# Designing a nanobody against a Nocardia DUF6968 protein

The target is a DUF6968 domain-containing protein from Nocardia, possibly just one domain of it.

Target sequence: MTEPLIDFKRDVGPFGDPVATRELTSEVHGGPVIVAVGKPRPHPSLERTWFCPWRIEGIEDQPISGSPGVGIDGWQALDAAMEIAGAALQGSGHPVNFHGGPPGIRGMSSD

Starting nanobody, numbered sequentially along the chain: EVQLVESGGGLVQAGGSLRLSCVASGIIISDRLMAWYRQPPGNERDWVATIFFEEIEYADSVKGRFTVSRDNAKNTLYLQMNSLEPEDTATYYCWDYNRQIWGQGTLVTVSS

Here is the predicted structure of the unmutated complex.
């Protein structure tokens, strides 16, 4: 059985400098959990495809990352990356707060 | 809550056609990568097709027989299956790339 030809993890390069971050407080260890999105960039070979990397630090020893946001432009890729990062944070099961309140991250189900 | 619900499966004779639907709620399917997968009885889930705006990819085993489309107003993804063969028998799932979620699936049985 064939897999899809699109594998954004390998085609998109390193995270780079974050474009935006949100610092949350872990309810487990009390320290920071940092959710970040990188610069949306055009895909090097696919037409009308942009990607936007994301990562989460402060839950595991290594940053959590995964499939980037994708879109037909940088706006849509960035928006998707924020949603994916939020879903990954929720999927981690790691409780967090933002200044004692809800995290305010897209893709978390408590919205 | 995000939910994908597949429907349209059933029993069909070889050479026949079916159209599957995947209705999404809690997400907008028009601005994201969506896919169809299938799981034959006793086997692993196999990729069938991917749609991302106007870009559509098909597995070699279904190319020319299956067509993916969507109706953005109904927030619904379709899989048109023609010239069905017994080896197409499987539970068919739609999948959302961003949330990494599946629907519950719809069973297609193709009899010889």

All structures and outcomes here are computed, with each change's effect inferred from a predicted interface rather than measured.

## Mutant 1

Q: What does R99H do in the nanobody's CDR3?

A: It is predicted to impair binding greatly. R99 lies against target E83 and G107 and forms a salt bridge with E83, whereas the mutant cannot be placed reliably on the target. Histidine is shorter and mostly uncharged, so it probably cannot maintain that pairing. The starting sequence remains the working design.

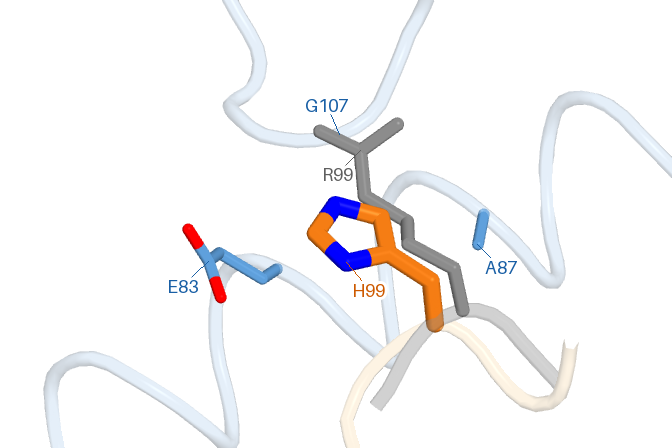
R99H near target E83, A87 and G107, with the old side chain gray, the new one orange and target residues blue. The close-ups each come from a single predicted structure, whose polar contacts are dashed; the text follows the consensus of the predictions, so the two can differ.

## Mutant 2

Q: How does I28T+F53Y compare with the start?

A: It ranks higher and becomes the working design. In CDR2, Y53 keeps phenylalanine's contacts with target I72 and Q76 and adds a hydrogen bond to Q76, while binder F52 now reaches I72 too. Position 28 in CDR1 makes no consistent contact either way. The new hydroxyl may help, but neither change is tested alone.

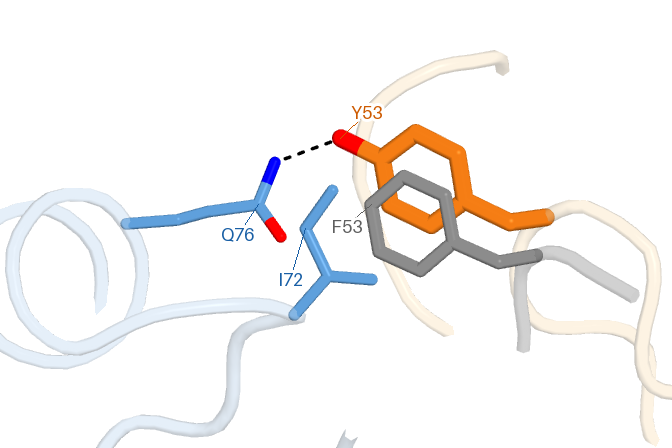
F53Y beside target I72 and Q76.

## Mutant 3

Q: What follows from I27R in CDR1?

A: The modelled interaction gets weaker, so I27 stays. The isoleucine only grazes target E83, while arginine brings a positive charge near target R106, where repulsion is likely. Binder D31 gains a hydrogen bond to target Q76, but binder N98 trades its E83 hydrogen bond and I84 contact for contact with target A80.

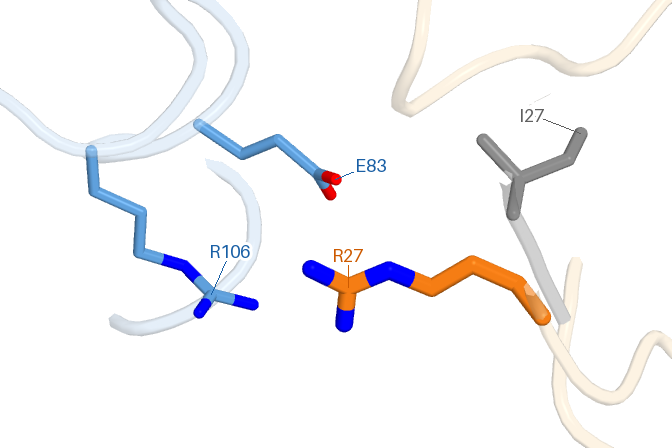
I27R with target E83 and R106.

## Mutant 4

Q: How does R32H+E57S+N98I fare?

A: It scores far below the working design and is dropped, with no dependable binding arrangement. The original residues all make polar links: R32 in CDR1 forms a salt bridge with target E83, E57 in CDR2 hydrogen-bonds to the target's L5 backbone, and N98 in CDR3 hydrogen-bonds to E83. Losing any of these could contribute.

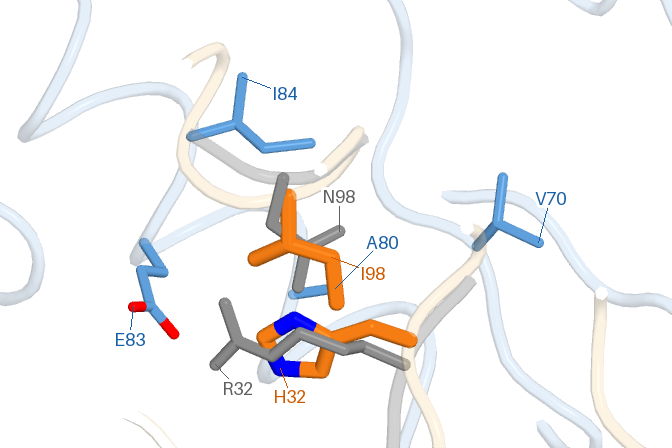
N98I and R32H near target V70, A80, E83 and I84.

## Mutant 5

Q: What happens with T50S+N98P?

A: The mutant is far inferior by the score and is discarded. Its position on the target is uncertain. T50 in CDR2 only brushes target P4, whereas N98 hydrogen-bonds to target E83 and rests against I84. Proline cannot donate that bond and constrains the loop, making it the likelier cause, though the changes are not separated.

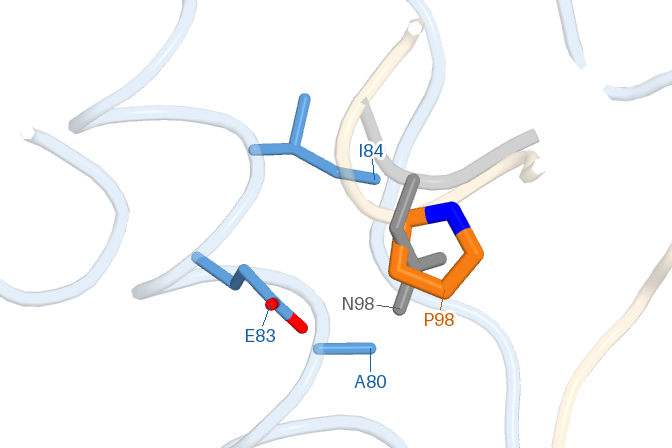
N98P with target A80, E83 and I84.

## Mutant 6

Q: Where does R32K+Y97R rank?

A: It ranks about level, and the working design is unchanged. K32 retains the positive charge but hardly reaches target E83, losing the salt bridge. In CDR3, R97 preserves tyrosine's contact with target V70 and hydrogen bond to the P68 backbone, but gives up S67 and I84. The tie could mean two neutral changes or two opposing effects.

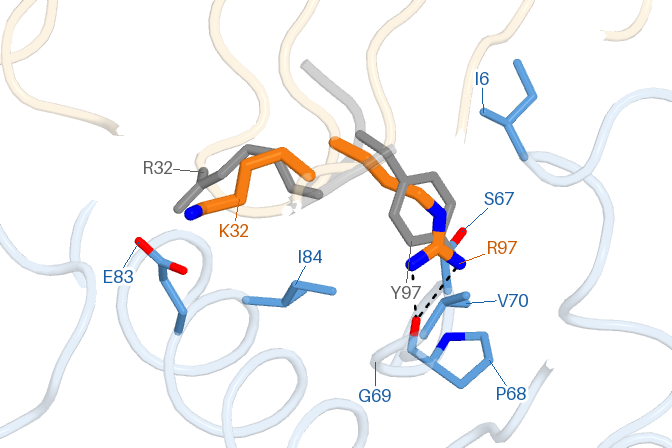
Y97R and R32K among target I6, S67, P68, G69, V70, E83 and I84.

## Mutant 7

Q: What does Y97R do alone?

A: It is predicted to improve binding and is carried forward. R97 again holds target V70 and the P68 backbone. Binder N98 gains contact with target A80, while binder F52 loses target I72. These contacts do not clearly explain the gain. Comparison with mutant 6 suggests that R32K cancels the benefit, perhaps because lysine reaches target E83 less well.

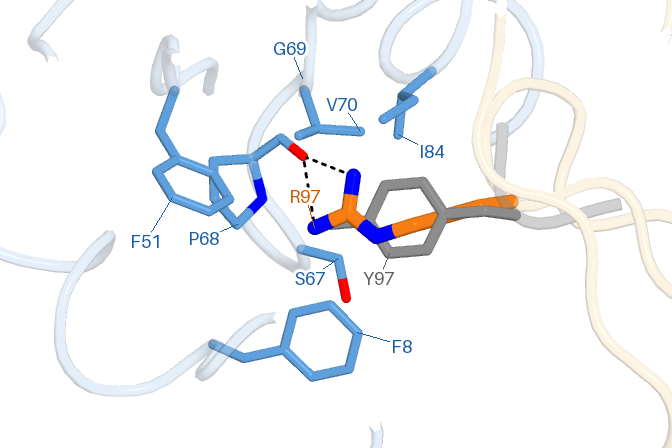
Y97R with target F8, F51, S67, P68, G69, V70 and I84.

## Mutant 8

Q: What is the effect of R99Y?

A: The mutant ranks lower, so R99 is retained. Tyrosine still lies against target E83 and G107, but cannot form the salt bridges arginine now makes with target E83 and D111. Together with R99H, this suggests that the site needs a positive charge, which a ring does not replace.

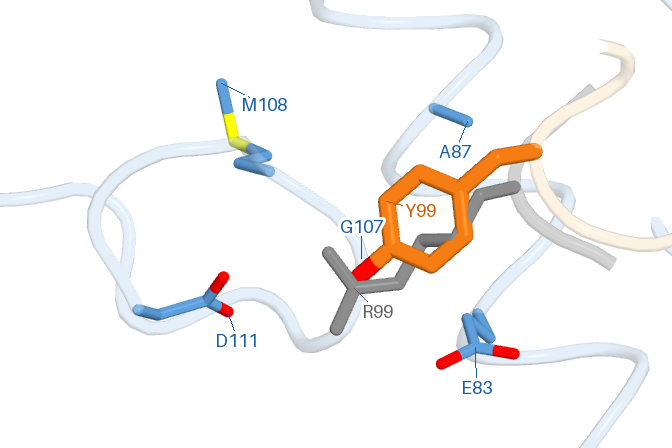
R99Y near target E83, A87, G107, M108 and D111.

## Mutant 9

Q: How does R97S compare?

A: It scores below the working design and is set aside. Serine only skims target I84, losing both the V70 contact and the hydrogen bond to the target's P68 backbone. Tyrosine and arginine both make those contacts, so this position appears to need a long side chain with a hydrogen-bond donor at its tip.

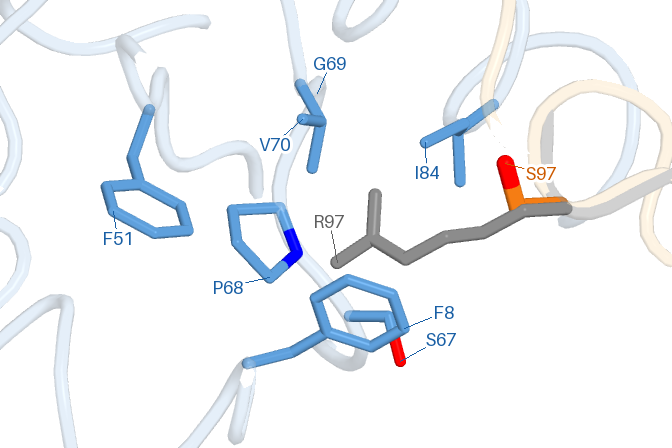
R97S with target F8, F51, S67, P68, G69, V70 and I84.

## Mutant 10

Q: What comes of F52L+E55N in CDR2?

A: The modelled interaction gets stronger, and both changes are kept. L52 still meets target G71 but leaves V70. N55 hydrogen-bonds to the target's R48 backbone, where E55 had no lasting contact. Binder D60 gains a backbone hydrogen bond with target M1, while binder Y53 loses its bond to target Q76. Removing a negative charge near target E47 might help, but neither change is isolated.

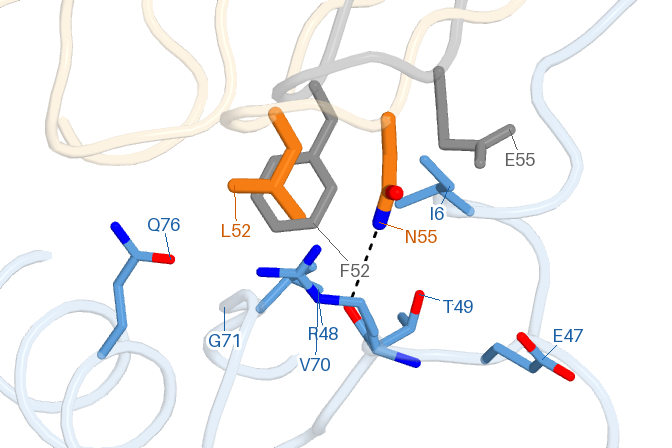
F52L and E55N near target I6, E47, R48, T49, V70, G71 and Q76.

## Mutant 11

Q: How does L33I+E54D+N55I score?

A: It scores above the working design and replaces it. In CDR1, I33 keeps leucine's contact with target I6 and adds V70. D54 forms a salt bridge with target R48, which E54 scarcely touched. I55 exchanges the backbone hydrogen bond for contact with target I6 and R48. Added nonpolar contact and a better-placed charge are both plausible reasons.

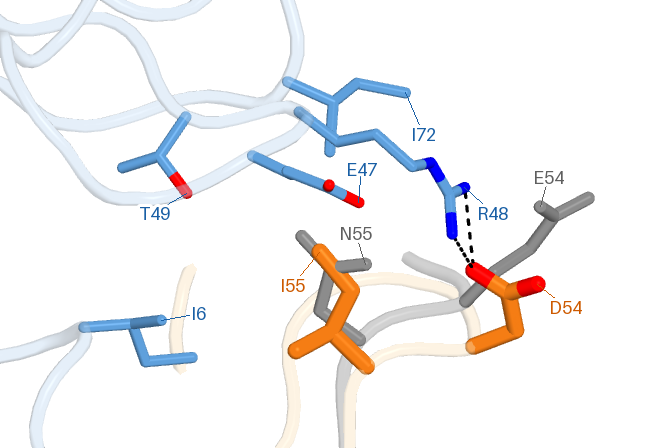
N55I and E54D with target I6, E47, R48, T49 and I72.

## Mutant 12

Q: What does T50A+Y53Q do in CDR2?

A: It is superior by the score and becomes the working design. A50 touches target I6, as T50 does by this stage. Q53 keeps target I72 but loses tyrosine's contact with Q76, including a hydrogen bond that had returned. Binder I55 also loosens from target I6. The contacts do not explain the gain, though the Q76 hydrogen bond seems dispensable.

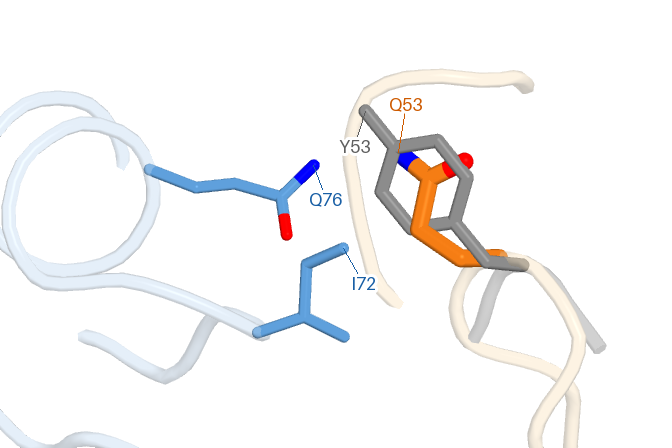
Y53Q beside target I72 and Q76.

## Mutant 13

Q: How does A50M+I55V turn out?

A: It is predicted to impair binding and is not kept. M50 reaches target P4 and D7 as well as I6, while V55, like I55, makes only glancing contacts. Binder D31 loses its backbone hydrogen bond to target Q76, and binder L52 loses contact with target I72. The larger methionine may nudge the partners out of register, although I55V could also contribute.

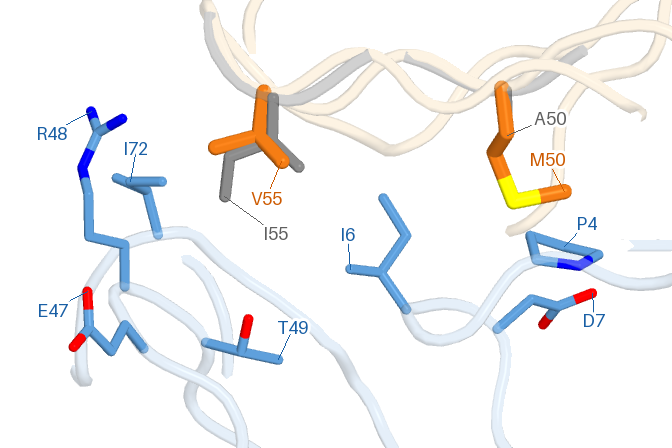
A50M and I55V among target P4, I6, D7, E47, R48, T49 and I72.

## Mutant 14

Q: What is the outcome of R32F+R97L?

A: The mutant ranks far lower and is dropped, with no trustworthy placement on the target. R32 pairs with target E83. By now R97 forms a salt bridge with target D7, touches V70 and hydrogen-bonds to the F8 and P68 backbones. Nonpolar side chains can supply neither the bridges nor the hydrogen bonds, which probably explains the loss.

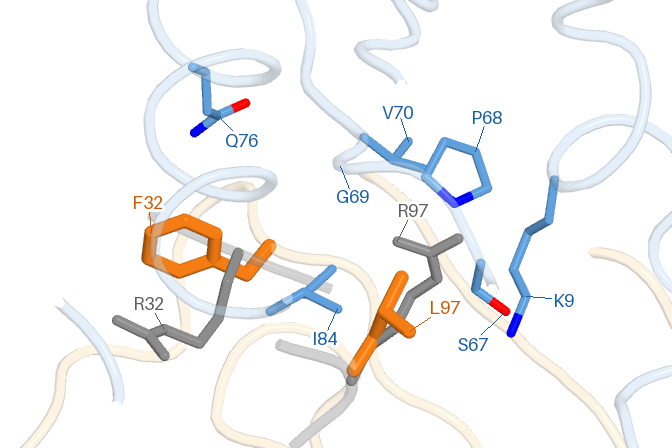
R97L and R32F near target K9, S67, P68, G69, V70, Q76 and I84.

## Mutant 15

Q: What happens with I27H+R97I?

A: The modelled interaction gets much weaker, so neither change stays. The prediction settles on no clear arrangement. I27 has only marginal contact with target E83, whereas replacing R97 removes the group that links target D7, F8 and P68. R97I is thus the likelier cause, consistent with R97S, but it is not tested alone.

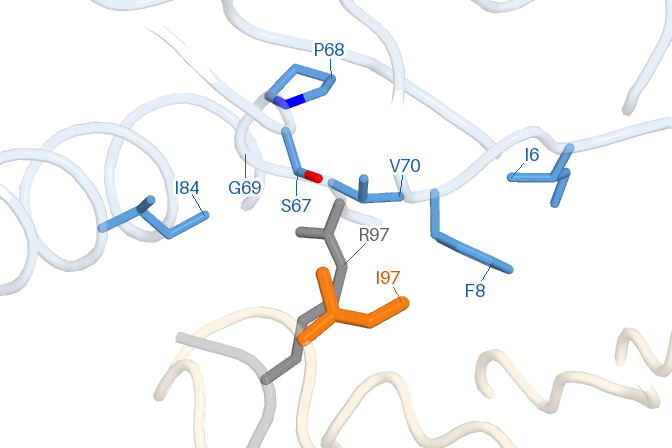
R97I with target I6, F8, S67, P68, G69, V70 and I84.

## Mutant 16

Q: Where does Q53L+N98K stand?

A: It scores far below the working design and is discarded, its binding geometry unresolved. Q53 rests on target I72, while N98 fits against A80, E83 and I84 on a target helix and hydrogen-bonds to E83. Lysine might seem suited to that glutamate, but could be too long for the space. This pair alone cannot show which change matters.

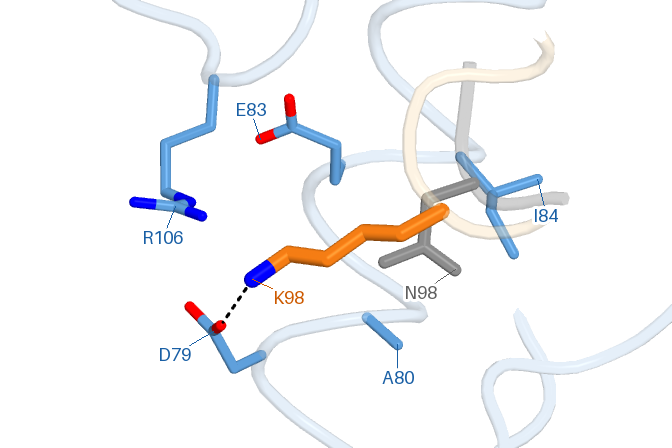
N98K near target D79, A80, E83, I84 and R106.

## Mutant 17

Q: What does E57P+Y58D+A59F do in CDR2?

A: It is predicted to impair binding severely, and the working design stands. No reliable complex emerges. E57 runs along target P4, L5 and I6, hydrogen-bonding to the L5 and I6 backbones, while Y58 and A59 only brush target M1. Proline could disrupt those bonds, though the other changes may also disturb the nanobody's own structure.

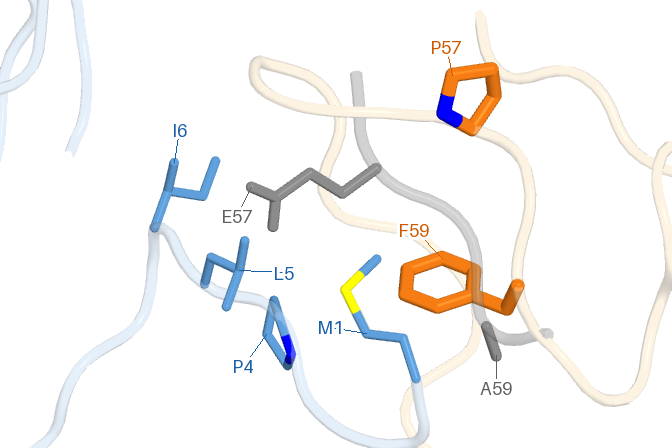
E57P and A59F near target M1, P4, L5 and I6, with the mutant laid onto the earlier design's pose.

## Mutant 18

Q: How does Q53L fare alone?

A: It is inferior by the score, so Q53 stays. Both side chains touch target I72, leaving the loss unexplained by the contacts. The drop is smaller than in mutant 16, which suggests that N98K adds to the damage there.

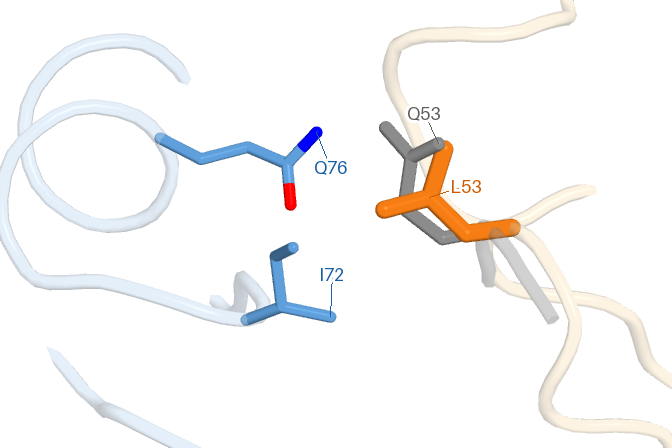
Q53L beside target I72 and Q76.

## What this target wants from a binder

The best design overall is mutant 12, which ranks far above the start and has a confidently predicted interface. It carries I28T+L33I+T50A+F52L+Y53Q+E54D+E55I+Y97R.

Final sequence: EVQLVESGGGLVQAGGSLRLSCVASGITISDRIMAWYRQPPGNERDWVAAILQDIIEYADSVKGRFTVSRDNAKNTLYLQMNSLEPEDTATYYCWDRNRQIWGQGTLVTVSS

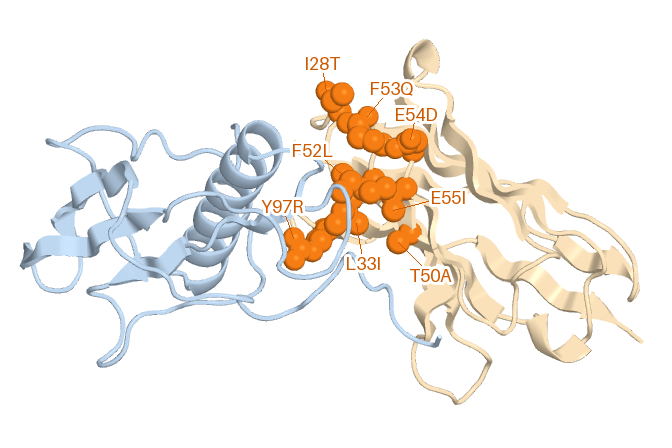
The final complex, with the target pale blue, the binder pale orange and side chains that differ from the start as orange spheres.

The predictions favor surrounding target E83 with binder R32, N98 and R99: two arginines for salt bridges and a compact hydrogen-bonding residue against the helix. Every mutant replacing N98 ranks far lower, though each has other changes too. At binder position 97 they favor arginine, long enough to reach target D7 and the F8 and P68 backbones.

Along the target's N-terminal stretch, the favored design uses framework W47 against M1 through P4, with binder E57 and D60 making hydrogen bonds to the target backbone. Modest nonpolar side chains, binder I33, A50 and L52, cover target I6, V70, G71 and I72. Binder D54 pairs with target R48, and glutamine outranks leucine at binder position 53. Most changes in this region arrive in groups, so their individual worth is uncertain.

The predictions argue against replacing binder arginines 32, 97 and 99, and against adding a positive charge at binder position 27, near target R106. More tentatively, they disfavor proline at binder positions 57 and 98 and extra bulk at 50, where touching more of the target does not bring a higher rank.